Designing a minibinder for a Nitrosopumilus output domain-containing protein

The target is the Nitrosopumilus output domain-containing protein from Nitrosarchaeum, or possibly one domain of it.

Target sequence: MRDFESGQSQKKYQDTISQTIETSLIDLYGINGYKSIIQAMMKECDKSEKEITGNYELFSSMIQRIFGKIGDSKILEPIKMEINKIQDINMISQT

Starting binder: SSEVEKLIAKLSPEEQKKLRRRMRKKRQKFFQKLIKAREKAKKEVENGGDKEEIEKKLKKVMKKIGDRLDEIEKKEIKKIKAEN

Predicted starting complex, target first:
């Protein structure tokens, strides 16, 4: 029972992260900007969009690998506040 | 952290919305240019070019593209402030 509920919480967390990345990047760079970024990432790591954006550690490492320091300043830093909020809420719910 | 991010933080919510609308196409083109430059560099390495020199050149090109976007955005922020 606990494992099932923990799995559902993790999926909800991953879905929230994925939605936040998508909406934040669309807001910043438009749908075509977002699509360009995601297609480059899927091509690089052979994973689906959700597999990448639902895993913030993977997403951030791929951005750094593809774009280097420009990825940090133009992608990761601008969305960091919204990502931190989700991580903080998730941490509180686990205490 | 960036100078542009600090300037954007000083704008009102309406000014930020206006900036996003005006910058949308330029921001979309920005990433398309970065991806294009990276793909060109990968092809040059695949075709037997010197990987170290190609990657060094790619970093410089990406920096120039990023600096150009920052310049454009700073000018647009100035215009928006001057309108209000």
């Amino acid at each position: 029972m606990r494992d099932f509920e923990s799995g559902q919480s993790q999926k909800k967390y991953q879905d929230t992260i994925s939605q936040t990345i998508e909406t934040s990047l669309i807001d910043l760079y438009g749908i075509n900007g977002y699509k360009s970024i995601i297609q480059a990432m899927m091509k690089e790591c052979d994973k689906s969009e959700k597999e990448i954006t639902g895993n913030y550690e993977l997403f951030s490492s791929m951005i750094q690998r593809i774009f280097g320091k420009i990825g940090d300043s133009k992608i990761l830093e601008p969305i960091k506040m919204e990502i931190n909020k989700i991580q903080d809420i998730n941490m509180i719910s686990q205490t | 952290s960036s100078e542009v991010e600090k300037l954007i933080a000083k704008l009102s919510p309406e000014e930020q919305k206006k900036l996003r609308r005006r910058m949308r196409k330029k921001r979309q083109k920005f990433f398309q240019k970065l991806i294009k430059a990276r793909e060109k560099a990968k092809k040059e390495v695949e075709n037997g070019g010197d990987k170290e020199e190609i990657e060094k050149k790619l970093k410089k090109v990406m920096k120039k593209i990023g600096d150009r976007l920052d310049e454009i955005e700073k000018k647009e922020i100035k215009k928006i402030k001057a309108e209000n």

None of these binders has been made or tested, so every structure and outcome here is a prediction.

1. R20, in the binder's second helix, forms a salt bridge with the target's D27. Would R20A loosen the grip of the parent, our best design so far? No, the predicted grip stays about the same, and the parent is kept. Alanine hardly reaches D27, so the bridge seems dispensable, perhaps because water competes well for such charges.

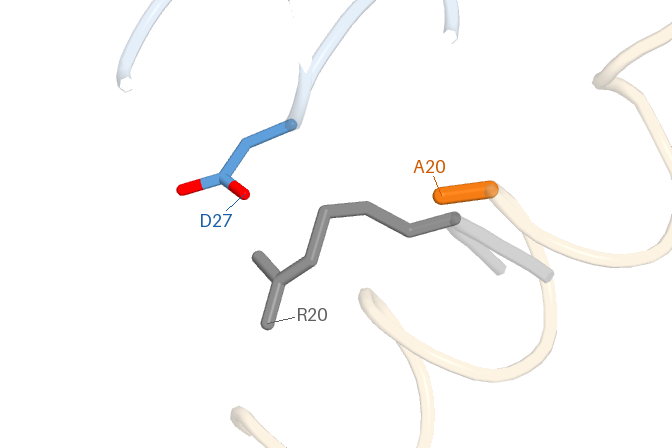
R20A near the target's D27, with the old side chain gray, the new one orange and target residues blue. Throughout, dashed lines are the polar contacts of just the one model drawn; the discussion ignores those that don't recur across predictions.

2. On the same helix, I35 rests against the target's S36, A40 and F67. The binder's R38 pairs with the target's E44, lies against its I66 and hydrogen-bonds to that residue's backbone. Does I35A/R38K bind more tightly or more loosely than the parent? Far more loosely, by prediction, and it is dropped. No reliable bound structure emerges. Alanine may leave a hollow, and lysine lacks arginine's broad hydrogen-bonding tip, but we cannot divide the blame.

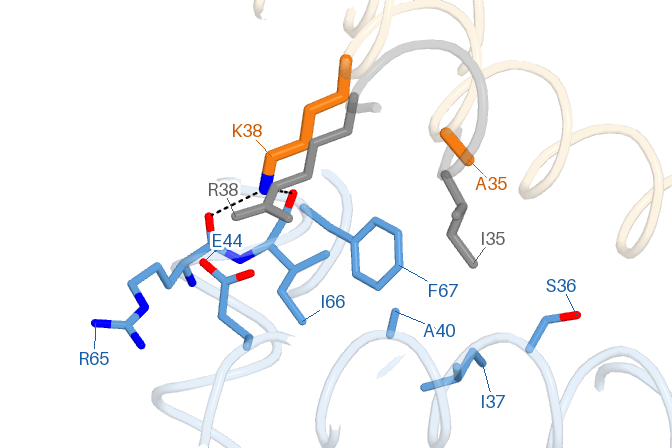
I35A/R38K with the target's S36, I37, A40, E44, R65, I66 and F67.

3. The binder's Q28, also in helix 2, lies against the target's Y29, G30, N32 and G33. If we can afford only mutations that improve binding, does Q28G qualify? It does: predicted binding rises, and this becomes the parent. Glycine only grazes the target's Y29 and G33, but the binder's R24 gains a salt bridge, a backbone hydrogen bond and packing with the target's D27. Meanwhile the binder's R27 loses its hydrogen bond to the target's L28 backbone, and the binder's F30 leaves the target's K74. Glycine usually destabilizes a helix, but removing bulk here may let the proteins settle together better.

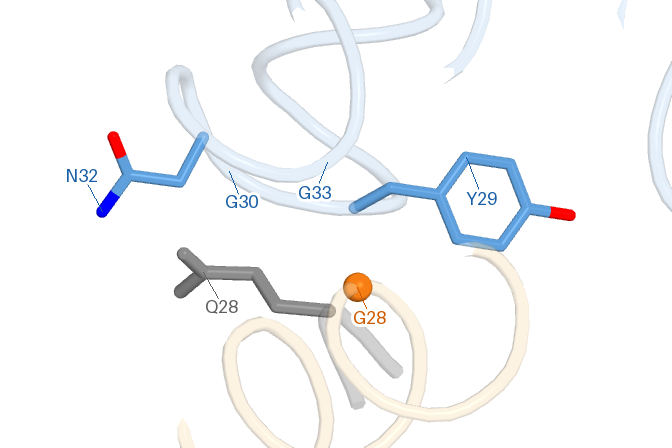
Q28G with the target's Y29, G30, N32 and G33.

4. In the binder's third helix, G66 makes no steady contact, while D70 forms a salt bridge with the target's K74. Does G66Y/D70V compromise recognition? No, predicted recognition improves, and both mutations are carried forward. The new tyrosine lies against the target's I70 and K74, while the valine has no lasting contact. Added packing may outweigh the lost bridge, and replacing glycine may steady the helix, but neither mutation can take the credit alone.

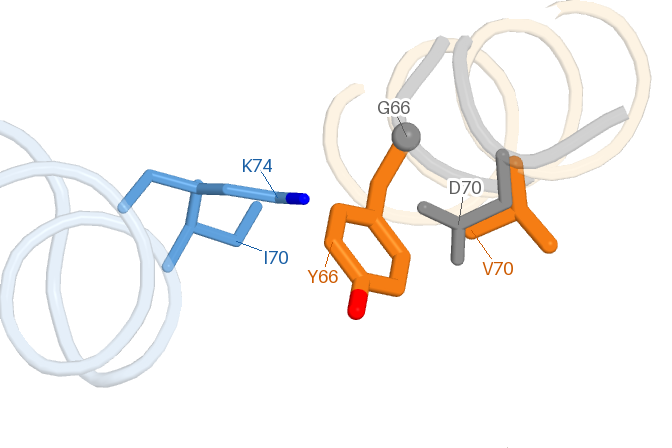
G66Y/D70V with the target's I70 and K74.

5. Back in helix 2, E39 began in a salt bridge with the target's K43, but in the current parent it only brushes that lysine. After E39D, how well does the binder hold? Probably about as well as before, the prediction says, so E39 stays. The shorter aspartate keeps the charge and the same faint contact, which suggests there is little here to disturb.

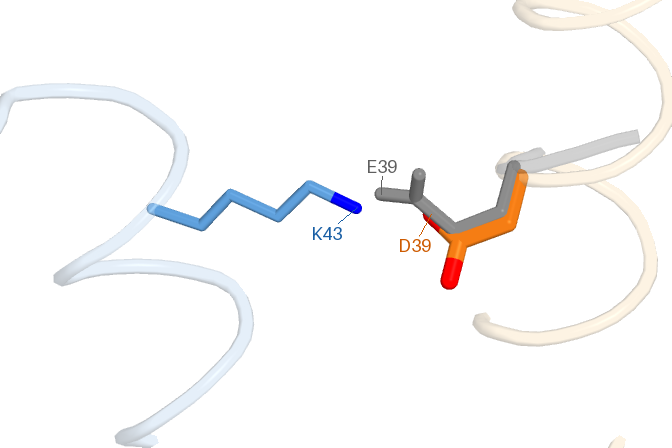
E39D beside the target's K43.

6. In helix 2, R27 leans on the target's Y29, while R38 pairs with the target's E44 and lies against its I66. Does R27I/R38Q weaken or strengthen the grip? It weakens the predicted grip greatly, and the parent stands. The binder can no longer be placed with confidence. Glutamine cannot form a salt bridge, and branched isoleucine may cover a tyrosine less well than flexible arginine does, so either mutation or both could be responsible.

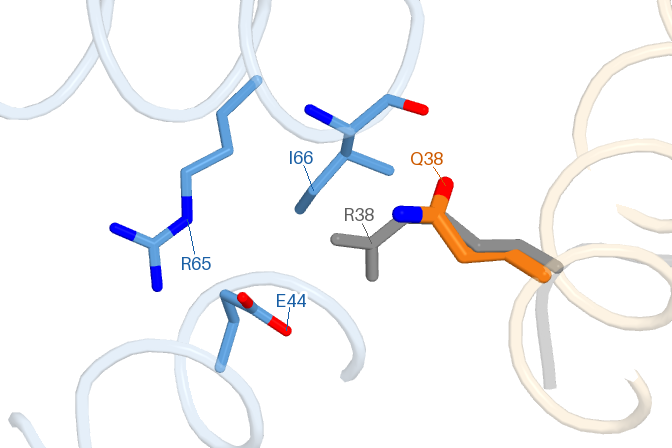
R38Q with the target's E44, R65 and I66.

7. M62, in the binder's third helix, makes only glancing contact with the target's I66, F67 and I70. Would the M62W variant lose its grip? No, the modelled grip tightens, and this is our new parent. Tryptophan packs against the target's F67 and I70. The binder's F30 also regains the target's K74, and the binder's F31 reaches the target's I70. The broad ring probably fills space over this hydrophobic patch that methionine left open.

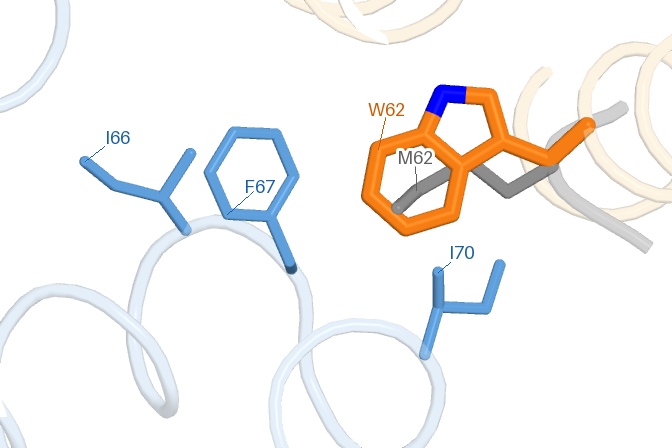
M62W with the target's I66, F67 and I70.

8. G28, in the binder's second helix, just skims the target's Y29 and G33. Is G28F a tighter or a looser binder than the parent? Much looser, in the prediction, so glycine stays. The ring does touch the target's N32, G33 and S36. The binder's R20 also meets the target's D27 and L28, and the binder's E73 pairs with the target's K74. Yet the binder's R24, F30 and F31 lose packing on the target's D27, K74 and I70, respectively. Since glycine also beats glutamine here, bulk probably wedges the helix out of its best position, and fresh contacts do not make up for that.

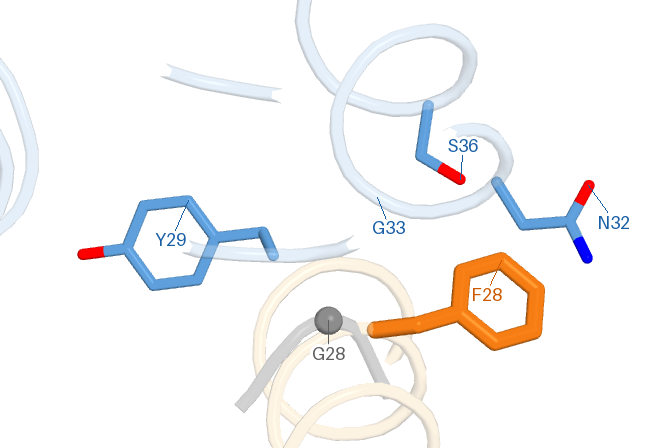
G28F with the target's Y29, N32, G33 and S36.

9. The binder's I35 now sits among the target's S36, I37, A40 and F67. With room only for improvements, should we take I35R? No, predicted binding falls sharply, and we leave it. There is no trustworthy complex to inspect, but a long, charged side chain is probably a poor fit for this snug, mostly nonpolar site.

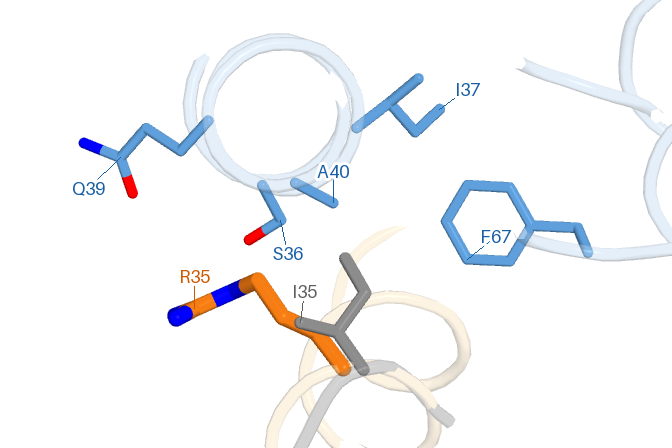
I35R with the target's S36, I37, Q39, A40 and F67.

10. The binder's R38 pairs with the target's E44 and rests on its I66, though it also lies near the like charge of the target's R65. Does R38L compromise recognition? Yes, predicted recognition suffers, and arginine is retained. Leucine scarcely meets the target's I66, and the binder's F30 and F31 lose the target's K74 and I70, respectively. Arginine's reach and salt bridge seem to be worth more than any repulsion costs. That may partly explain steps 2 and 6, though the losses there are larger.

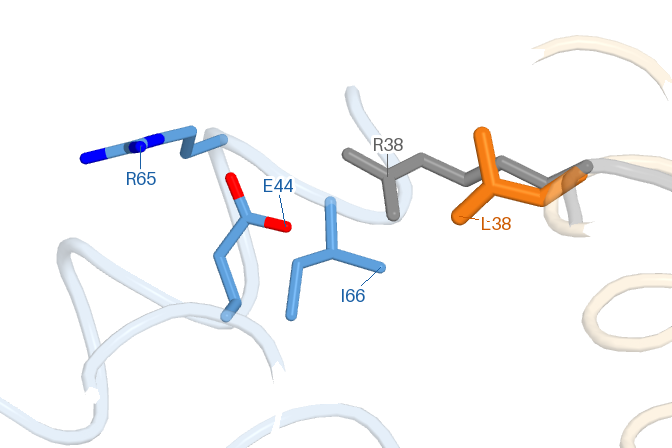
R38L with the target's E44, R65 and I66.

11. F31, in the binder's second helix, nestles among the target's Y29, I37, F67, I70, K74 and I75. How well does the binder hold after F31H? Far less well, by prediction, and the parent is unchanged. Histidine keeps only the target's Y29 and F67. The binder's F30 and L34 both lose the target's I70, and F30 also loses the target's K74. A smaller, polar ring apparently cannot fill this hydrophobic pocket or keep its neighbours seated.

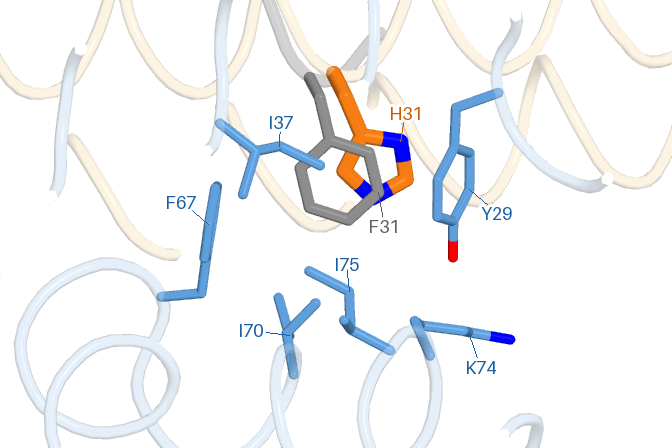
F31H with the target's Y29, I37, F67, I70, K74 and I75.

12. About a turn along the helix, the binder's L34 covers the target's F67 and I70. Does L34E weaken or strengthen the grip? The computed grip is far weaker, so leucine remains. No dependable binding arrangement is found. Glutamate would probably have to shed water to lie against these nonpolar residues, which offer nothing to satisfy its charge.

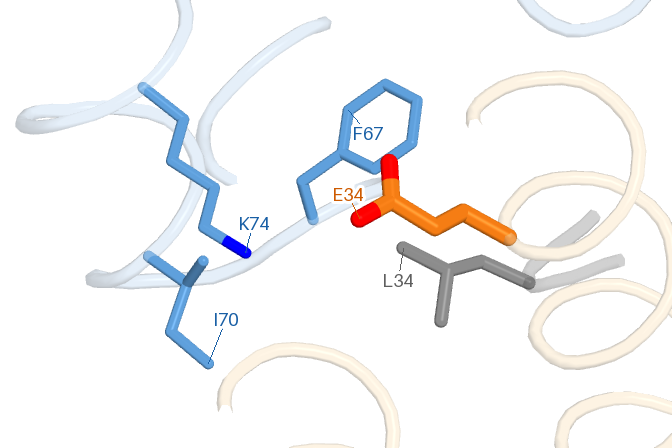
L34E with the target's F67, I70 and K74.

13. In the binder's third helix, Y66 now rests on the target's K74. Would Y66L cost the binder its grip? No, the predicted grip is about the same, and we keep tyrosine. Leucine makes only light contact with the lysine, so the gain in step 4 may not depend on an aromatic ring. Whether it comes from replacing glycine or from D70V remains open.

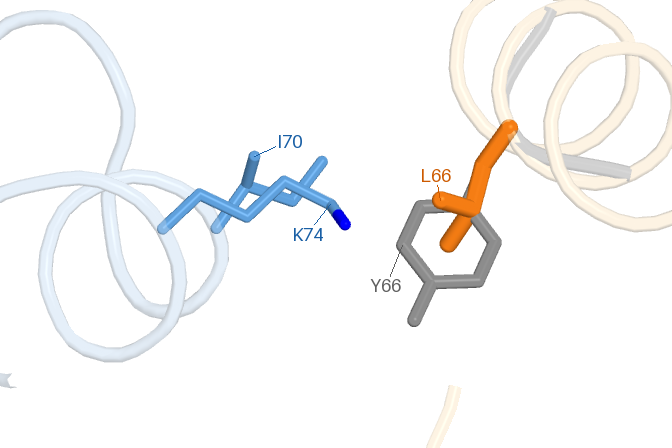
Y66L with the target's I70 and K74.

14. The binder's E39 still lies just within reach of the target's K43. Does E39Q bind more tightly or more loosely than the parent? Neither: it is predicted to bind about as well, and it is not adopted. Neutral glutamine brushes the lysine much as glutamate does. Taken with step 5, this suggests that neither the charge nor the exact length matters much here.

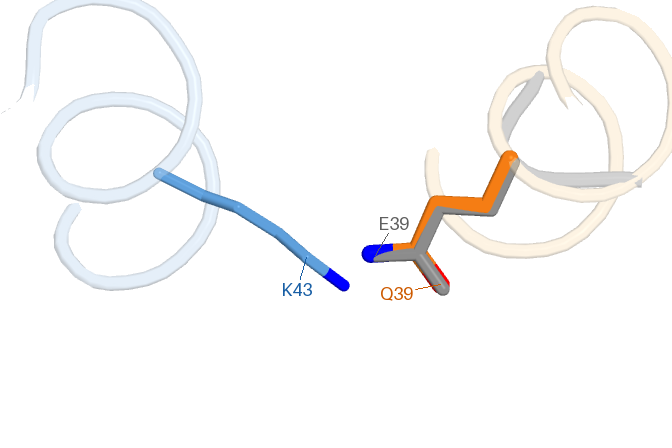
E39Q beside the target's K43.

15. Consider again the binder's F31, surrounded by the target's Y29, I37, F67, I70, K74 and I75. If only improvements earn a place, does F31T earn one? It does not, as predicted binding drops steeply. Threonine reaches only the target's I37 and F67, and the binder's F30 and L34 lose the same contacts as in step 11. Histidine and threonine differ in shape, but both are smaller and more polar than phenylalanine, which points to a need for nonpolar bulk.

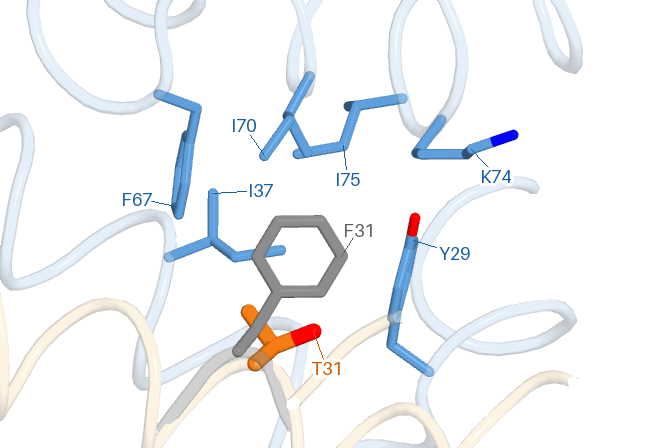
F31T with the target's Y29, I37, F67, I70, K74 and I75.

16. R27 in helix 2 lies on the target's Y29, and W62 in helix 3 covers the target's F67 and I70. Does R27V/W62E compromise recognition? Yes, severely in the prediction, and the parent is kept. The binder's placement becomes uncertain. Glutamate puts a charge at the hydrophobic patch where tryptophan helps, and valine may be too short to reach the tyrosine. Since R27 is never mutated alone, its share of the loss is unknown.

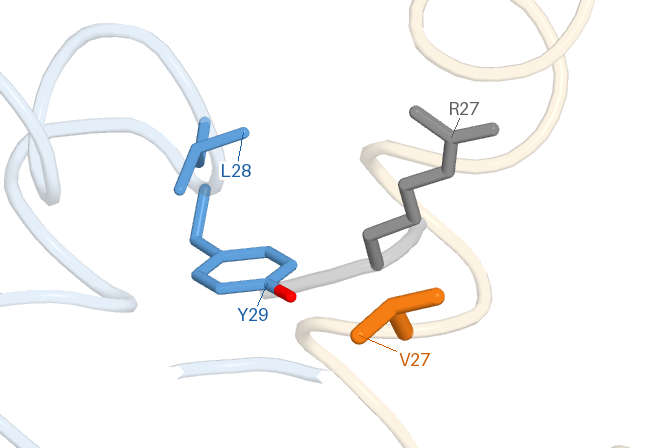
R27V with the target's L28 and Y29.

The best design is therefore the one from step 7, carrying Q28G/M62W/G66Y/D70V. It is predicted to bind far better than the starting binder, and its interface is modelled with confidence.

Final binder: SSEVEKLIAKLSPEEQKKLRRRMRKKRGKFFQKLIKAREKAKKEVENGGDKEEIEKKLKKVWKKIYDRLVEIEKKEIKKIKAEN

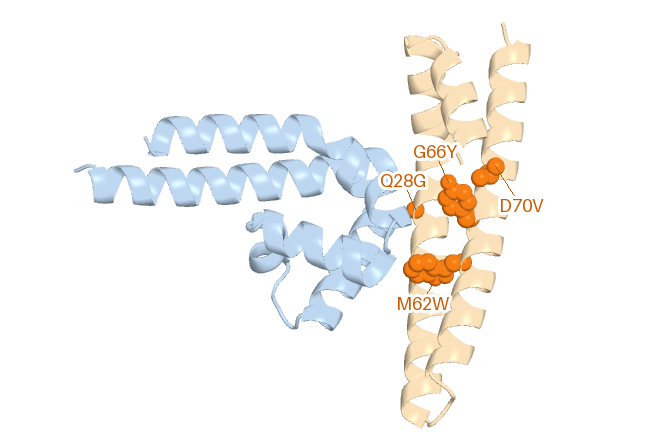
The final complex, with the target pale blue, the binder pale orange and the side chains that differ from the start as orange spheres.

What, then, does this target want? The predictions favor nonpolar side chains over the surface formed by its Y29, I37, A40, F67, I70 and I75. On the binder, that means a large hydrophobic ring at 31, aliphatic residues at 34 and 35, and tryptophan rather than methionine at 62, with F30 packing alongside. They also favor glycine at binder position 28, facing the target's Y29 and G33, and arginine at 38, reaching the target's E44 and I66.

Around that core, the binder's R24 pairs with the target's D27, R27 rests on the target's Y29, Q32 hydrogen-bonds to the target's S36, and K42 pairs with the target's E44, though none is varied alone. Binder positions 20, 39 and 66 tolerate the single replacements tried. What the predictions disfavor in the binder is bulk at 28, a smaller polar residue at 31, charge at 34 or 35, and giving up the arginine at 38.